# Nanobody variants against V-type ATP synthase subunit F

The target is subunit F of the V-type ATP synthase from Actinomycetes, or possibly one domain of it. The site is a largely hydrophobic patch of β-strands, bordered by loops and a short helix.

Target sequence: MGSVAVIGEETAVSGFALAGALVLPAEGEDAVHRAWSNLPDDIQVVIVTAQAARQLGDARTAKLLPFTVVIPS

Starting nanobody (VHH): QLQLVESGGGLVQAGGSMRLSCAASGTLSIAAVGWHRQAPGKQRELVAKIEDGKAYYDDSVKGRFTISRDNTKNTVYLQMNSLKVEDTAVYYCAAFTLEGRPRLYWGQGTQVTVSS

Computed backbone of the complex, before any changes:
Amino acid sequence: MGSVAVIGEETAVSGFALAGALVLPAEGEDAVHRAWSNLPDDIQVVIVTAQAARQLGDARTAKLLPFTVVIPS
Amino acid sequence: QLQLVESGGGLVQAGGSMRLSCAASGTLSIAAVGWHRQAPGKQRELVAKIEDGKAYYDDSVKGRFTISRDNTKNTVYLQMNSLKVEDTAVYYCAAFTLEGRPRLYWGQGTQVTVSS
């Protein structure tokens, strides 16, 4: 339980690896959408930076899963 | 450390209403909450969540279920109206915290049975 991924610019997300999250550094709209699309099927929560959330737009909320939590960039 | 305890489930006739409660206790702040359900022989599915103060619903429950949160009681509710037999499932509360190790916590589940 608790498969957690984090997507966003490297400086904001790299520390989450120490907490056991799958870290997917991505900057720019294309990279962020690729990271989102390539999330393993067992991810239940995705942490996204505010910048990544803006770049994902409606893709973030088009499905109920995974849970999405936005953190500051 | 976060503990979630669901209550409010039981037997209800189709067309009826029921309110589930999920009391959260512990020292961790909650970043996201939702309700999942698992019908016999099916995978657990999310039916409602609150993200960034906004509620989202699965299409199968939209207009019938309402999720809400009372931060003063650290409790999450699911109001279920116009219940259908296909809503029969074990309902689980889930909460995500960023403090300490980021992780999703689950309650023990509460059975909802809708009879025709």

All structures and outcomes here come from computation, and none has been measured. Numbering is sequential along each chain rather than by an antibody scheme. Each candidate is made from the template, meaning the best design so far, and all mutations are in the nanobody.

At the start, the nanobody's CDR3 covers target V4, V45, I47 and V69, while its A32, H36, K49 and L104 gather around target F67. CDR2 faces target R60, T61, L64 and T68.

## 1. D52→Y/Y57→I/L98→M

This candidate ranks about level with the starting design, which remains the template. Y52 gives up the salt bridge to target R60, I57 loses a marginal contact, and M98 keeps target I47 while trading V69 for F16. Nanobody K49 also loses its hydrogen bond to the backbone of target L64. The contacts do not clearly explain why these losses cost so little.

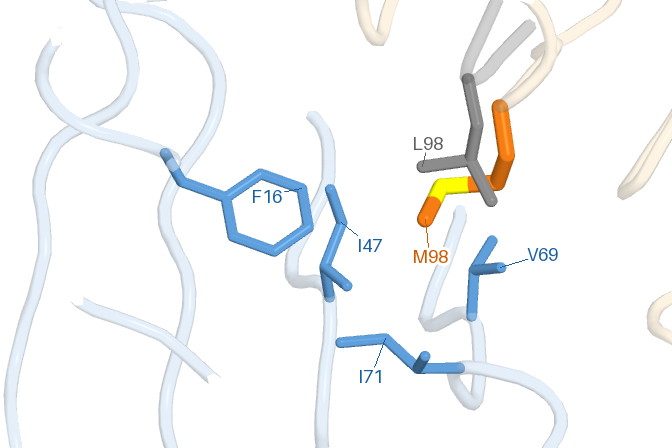
L98→M beside target F16, I47 and V69, with the old side chain gray, the new one orange and target residues blue. Throughout, dashed lines are the polar contacts of just the one model drawn; the text goes by what most predictions agree on, which may be fewer bonds.

## 2. D52→A/R101→F

The pair ranks worse. Alanine cannot form D52's salt bridge with target R60, and phenylalanine replaces an arginine that only grazes target A19. No reliable complex is predicted, and either mutation could be responsible.

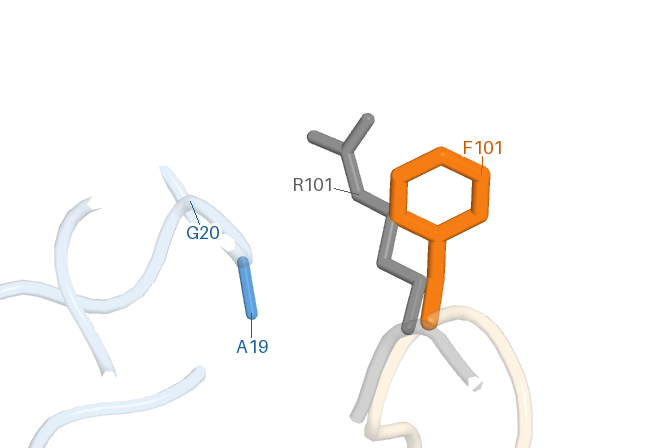
R101→F near target A19 and G20.

## 3. V33→M/E51→G

The result is a far poorer predicted binder, with no dependable placement on the target. In the template, E51 pairs with target R60 and rests against T68, whereas V33 hardly reaches target F67. Removing the glutamate side chain is a plausible cause, though the larger methionine may contribute.

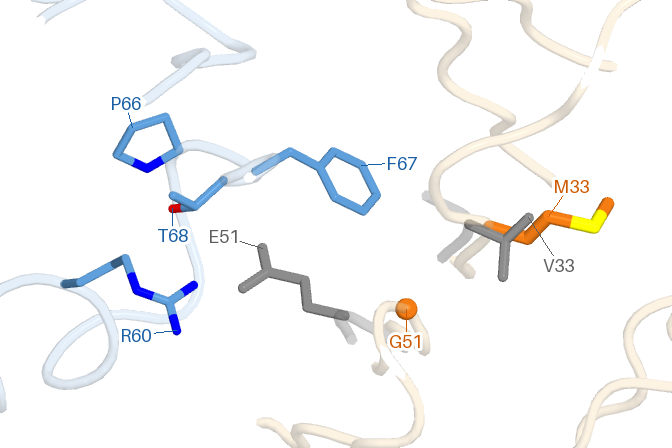
E51→G/V33→M laid onto the template's pose, with target R60, F67 and T68.

## 4. G34→Q/D52→F/F96→V

These mutations come out behind in the prediction, and the binding mode is uncertain. Q34 adds a polar side chain near target F67, and F52 removes a charge partner of target R60. V96 shrinks a residue that spans target V4, V45, I47 and V69. Their effects cannot be separated here.

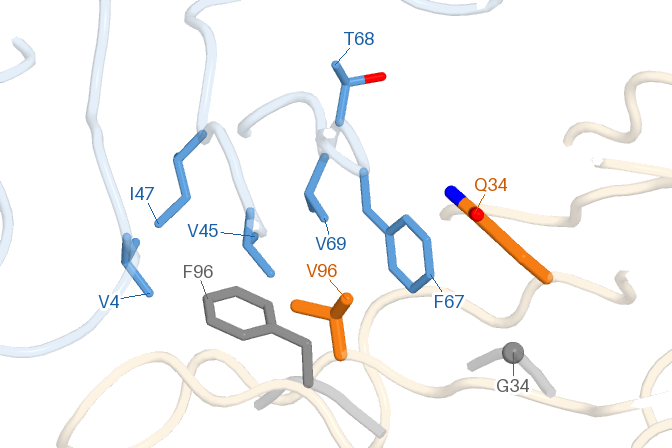
F96→V/G34→Q with target V4, V45, I47, F67 and V69.

## 5. D58→S/F96→V

The ranking is essentially unchanged, and so is the template. S58 brushes target L64 as the aspartate does. V96 keeps target V45 and V69 and adds F67, but no longer reaches V4 or I47. Nanobody P102 takes up both, which may compensate for the smaller side chain.

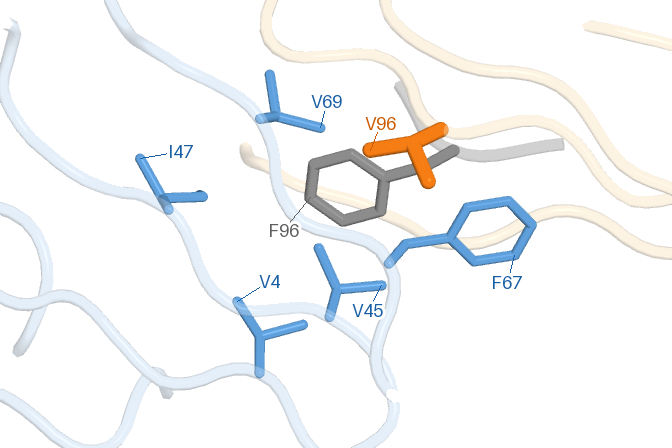
F96→V among target V4, V45, I47, F67 and V69.

## 6. D52→E/L104→M

This candidate ranks better and becomes the template. E52 preserves the salt bridge to target R60 with a longer side chain. Neighbouring E51 leaves R60 and now lies against target F67, hydrogen bonding to T68. M104 retains target F67 but loses Q44 and V45. The gain may come from the rearranged CDR2 contacts, although neither mutation is tested alone.

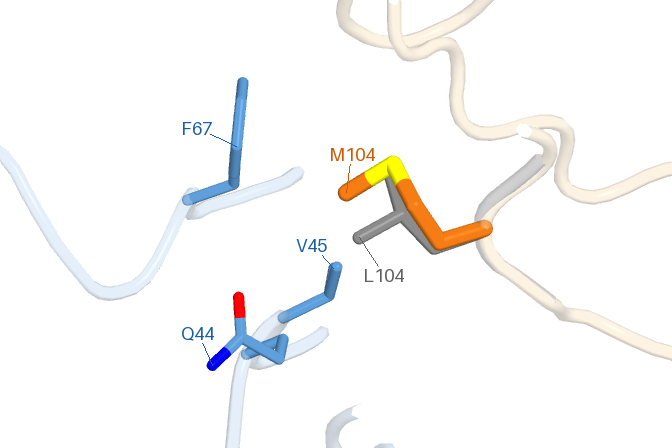
L104→M beside target Q44, V45 and F67.

## 7. K49→L/E51→L

The double mutant falls far behind in the prediction and cannot be placed with confidence. In the template, K49 hydrogen bonds to the backbone of target L64, and E51 to the backbone and side chain of target T68. Leucine side chains can make none of these bonds, suggesting that this edge of the site needs polar partners.

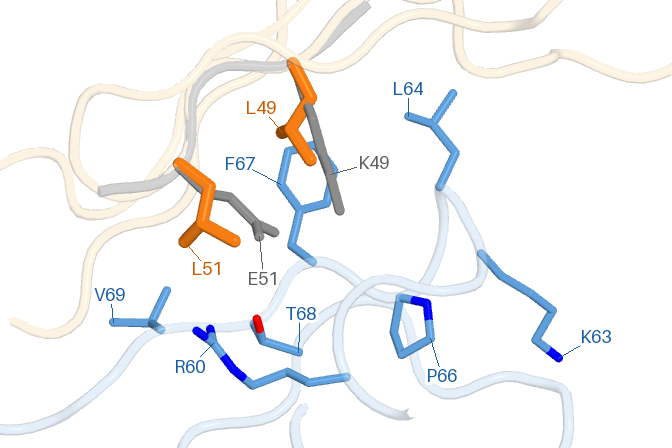
K49→L/E51→L laid onto the template's pose, with target R60, L64, F67 and T68.

## 8. E52→I/D58→Y/L98→G

This combination ranks far worse, with no trustworthy complex. Glycine removes the side chain covering target I47, V69 and I71, and may loosen CDR3. Isoleucine cannot pair with target R60, and tyrosine adds bulk near target L64. The loss could be cumulative.

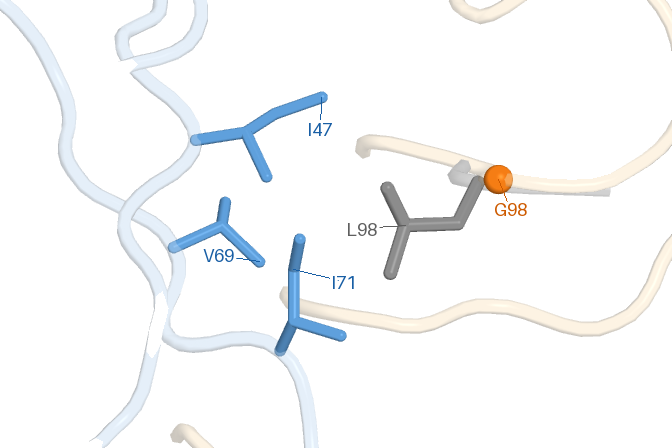
L98→G beside target I47, V69 and I71.

## 9. V33→N/E51→H/Y56→A

A far poorer predicted binder results, and its position on the target is unresolved. Histidine may fail to reproduce E51's hydrogen bonds to target T68, while A56 lacks the ring that rests on target T61. V33 has little contact to lose, but a polar replacement could disturb the nanobody's own packing.

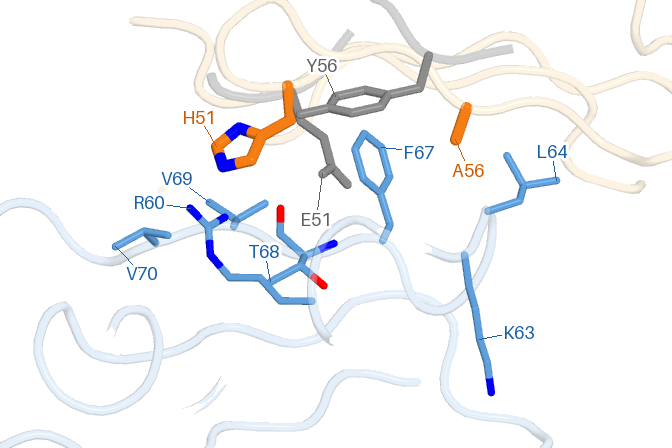
E51→H/Y56→A with target R60, L64, F67 and T68.

## 10. E51→I/R103→K

The prediction puts this candidate far behind and finds no reliable binding mode. R103 makes no consistent target contact, and lysine keeps its charge. The likelier cause is therefore I51, whose side chain cannot hydrogen bond to target T68.

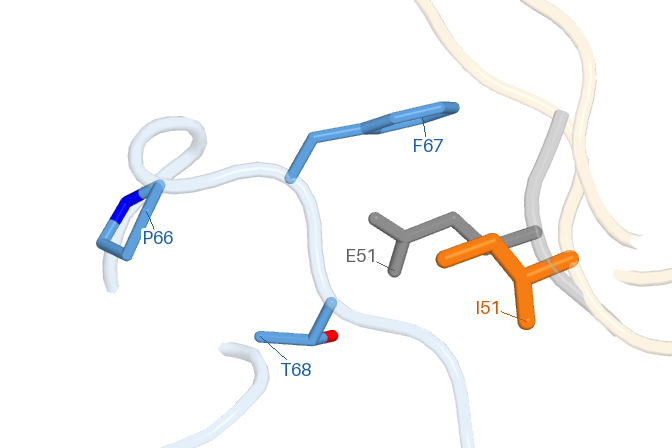
E51→I near target P66, F67 and T68.

## 11. G34→F/E52→L/P102→E

Together these rank far worse and give no convincing complex. F34 puts a ring where there may be little room beside target F67, and L52 cannot keep the salt bridge to target R60. E102 replaces a proline lying against target F16 and I47, a nonpolar surface probably ill suited to a charge.

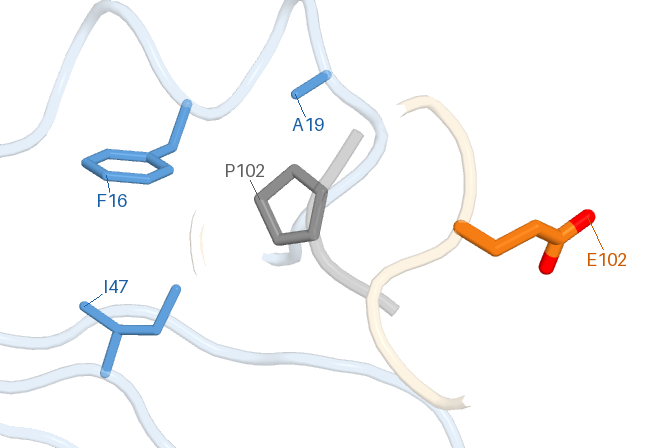
P102→E laid onto the template's pose, with target F16, A19 and I47.

## 12. G34→V/P102→Y

This is a far poorer predicted binder, again without a secure placement. Valine may crowd the space near target F67. Tyrosine is much larger than the proline facing target F16 and I47, and lacks its restraint on the loop backbone. Either could explain the drop.

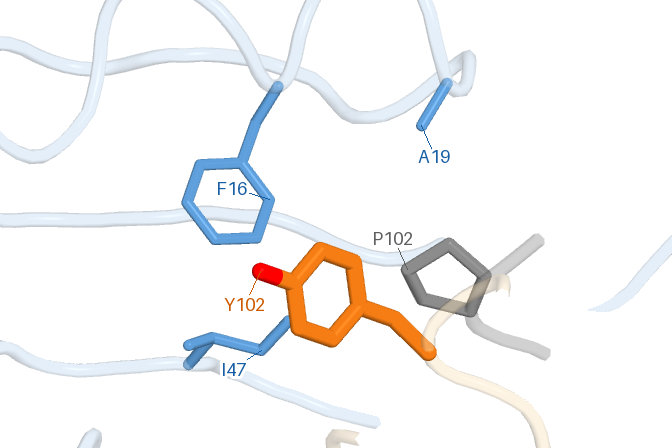
P102→Y near target F16, A19 and I47.

## 13. A31→N/A32→V/E52→D

The candidate comes out ahead in the prediction and is the new template, with M104 carried along. Each mutated position keeps its target partner: N31 meets V69, V32 meets F67, and the restored D52 pairs with R60. Nanobody P102 moves from target I47 to A19. Valine offers the F67 ring more nonpolar surface than alanine, a plausible benefit that is not isolated here.

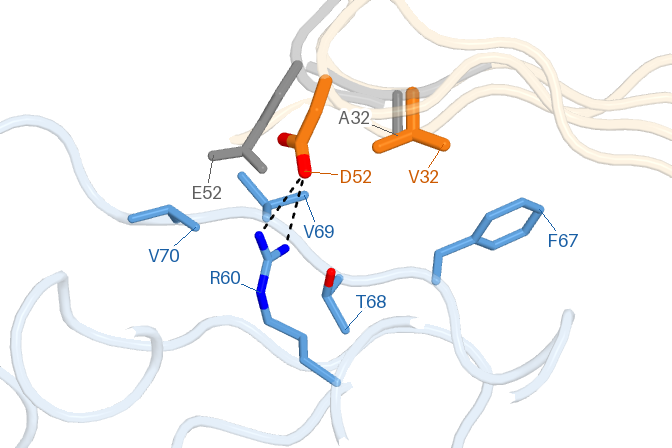
A32→V/E52→D with target R60, F67 and V69.

## 14. K49→H/F96→G

The pair ranks far worse, and no dependable complex emerges. Histidine is shorter than lysine and may not match its contacts with target L64 and F67. Glycine, unlike the valine tolerated in candidate 5, leaves no side chain to cover target V45 and V69.

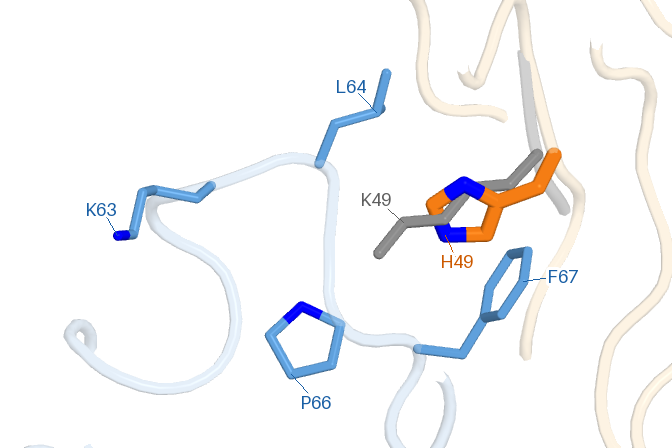
K49→H laid onto the template's pose, with target K63, L64, P66 and F67.

## 15. N31→D/M104→L

These mutations give a better predicted binder, which takes over as the template. D31 stays against target V69, with no salt bridge to explain a benefit from its charge. The restored L104 reaches target Q44 as well as V45 and F67. Elsewhere, nanobody D58 settles against target L64 and nanobody P102 against target V4, so broader packing may account for the gain.

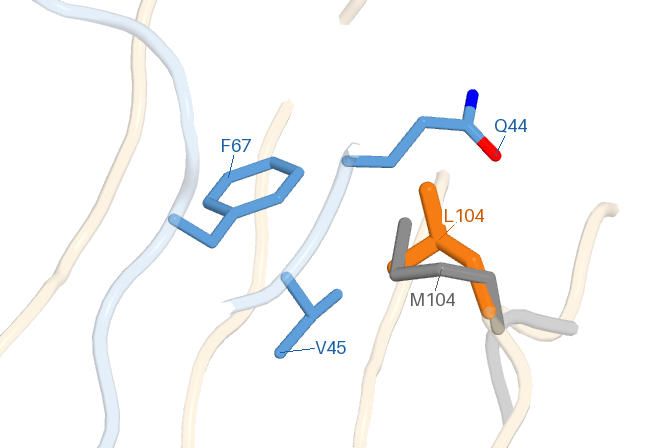
M104→L beside target Q44, V45 and F67.

## 16. Y57→V/L98→W

This candidate comes out far behind in the prediction. V57 loses a faint contact with target L64. W98 adds target F16, I71 and P72 to the leucine's contacts, but the nanobody shifts. Its D31 leaves target V69, and its K49 abandons target L64 for the T68 backbone, close to the like charge of R60. Nanobody E51 regains a salt bridge to R60, apparently without offsetting this. The bulky tryptophan may be pushing the interface out of register.

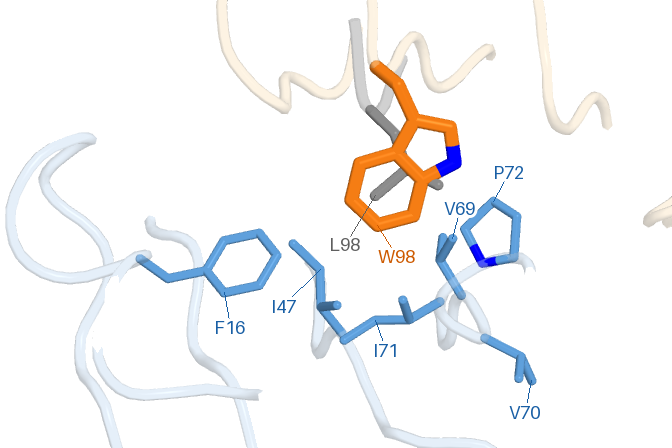
L98→W among target F16, I47, V69, I71 and P72.

## The best design and what the target favors

Candidate 15 is the best overall and ranks far better than the start, with a moderately confident predicted interface. Because positions 52 and 104 return to their starting residues, its net mutations are A31→D/A32→V, both in CDR1.

Final sequence: QLQLVESGGGLVQAGGSMRLSCAASGTLSIDVVGWHRQAPGKQRELVAKIEDGKAYYDDSVKGRFTISRDNTKNTVYLQMNSLKVEDTAVYYCAAFTLEGRPRLYWGQGTQVTVSS

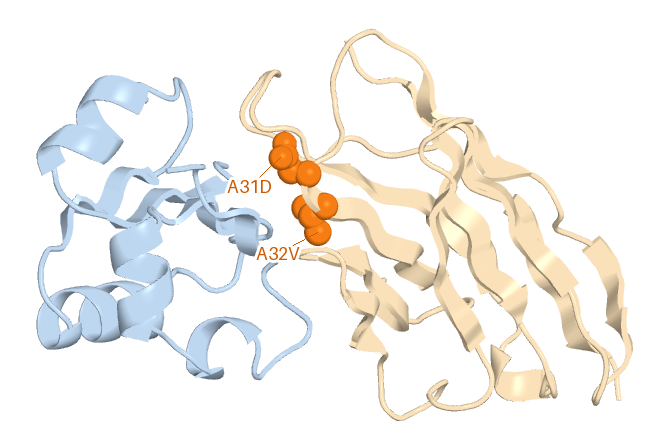
The final complex, with the target pale blue, the nanobody pale orange and the side chains from A31→D/A32→V as orange spheres.

The predictions favor hydrophobic cover for the target's strands. Nanobody V32, H36, L46 and L104 surround target F67, while nanobody F96 and L98 together cover target V4, V45, I47 and V69. In CDR1, aspartate at 31 with valine at 32 is preferred over two alanines. Valine at 96 and methionine at 98 appear tolerable in the combinations tried.

Along the edge of the site, the predictions favor charged CDR2 side chains: K49 for the backbone of target L64, E51 for target T68, and an acid at 52 for target R60. That salt bridge seems negotiable, since the candidate carrying Y52 holds level.

The changes to avoid are replacing K49, E51 or P102, adding a side chain at G34, putting glycine at 96 or 98, and putting tryptophan at 98. Each occurs only in poorer predicted binders, though always alongside other mutations, so its individual cost is an inference.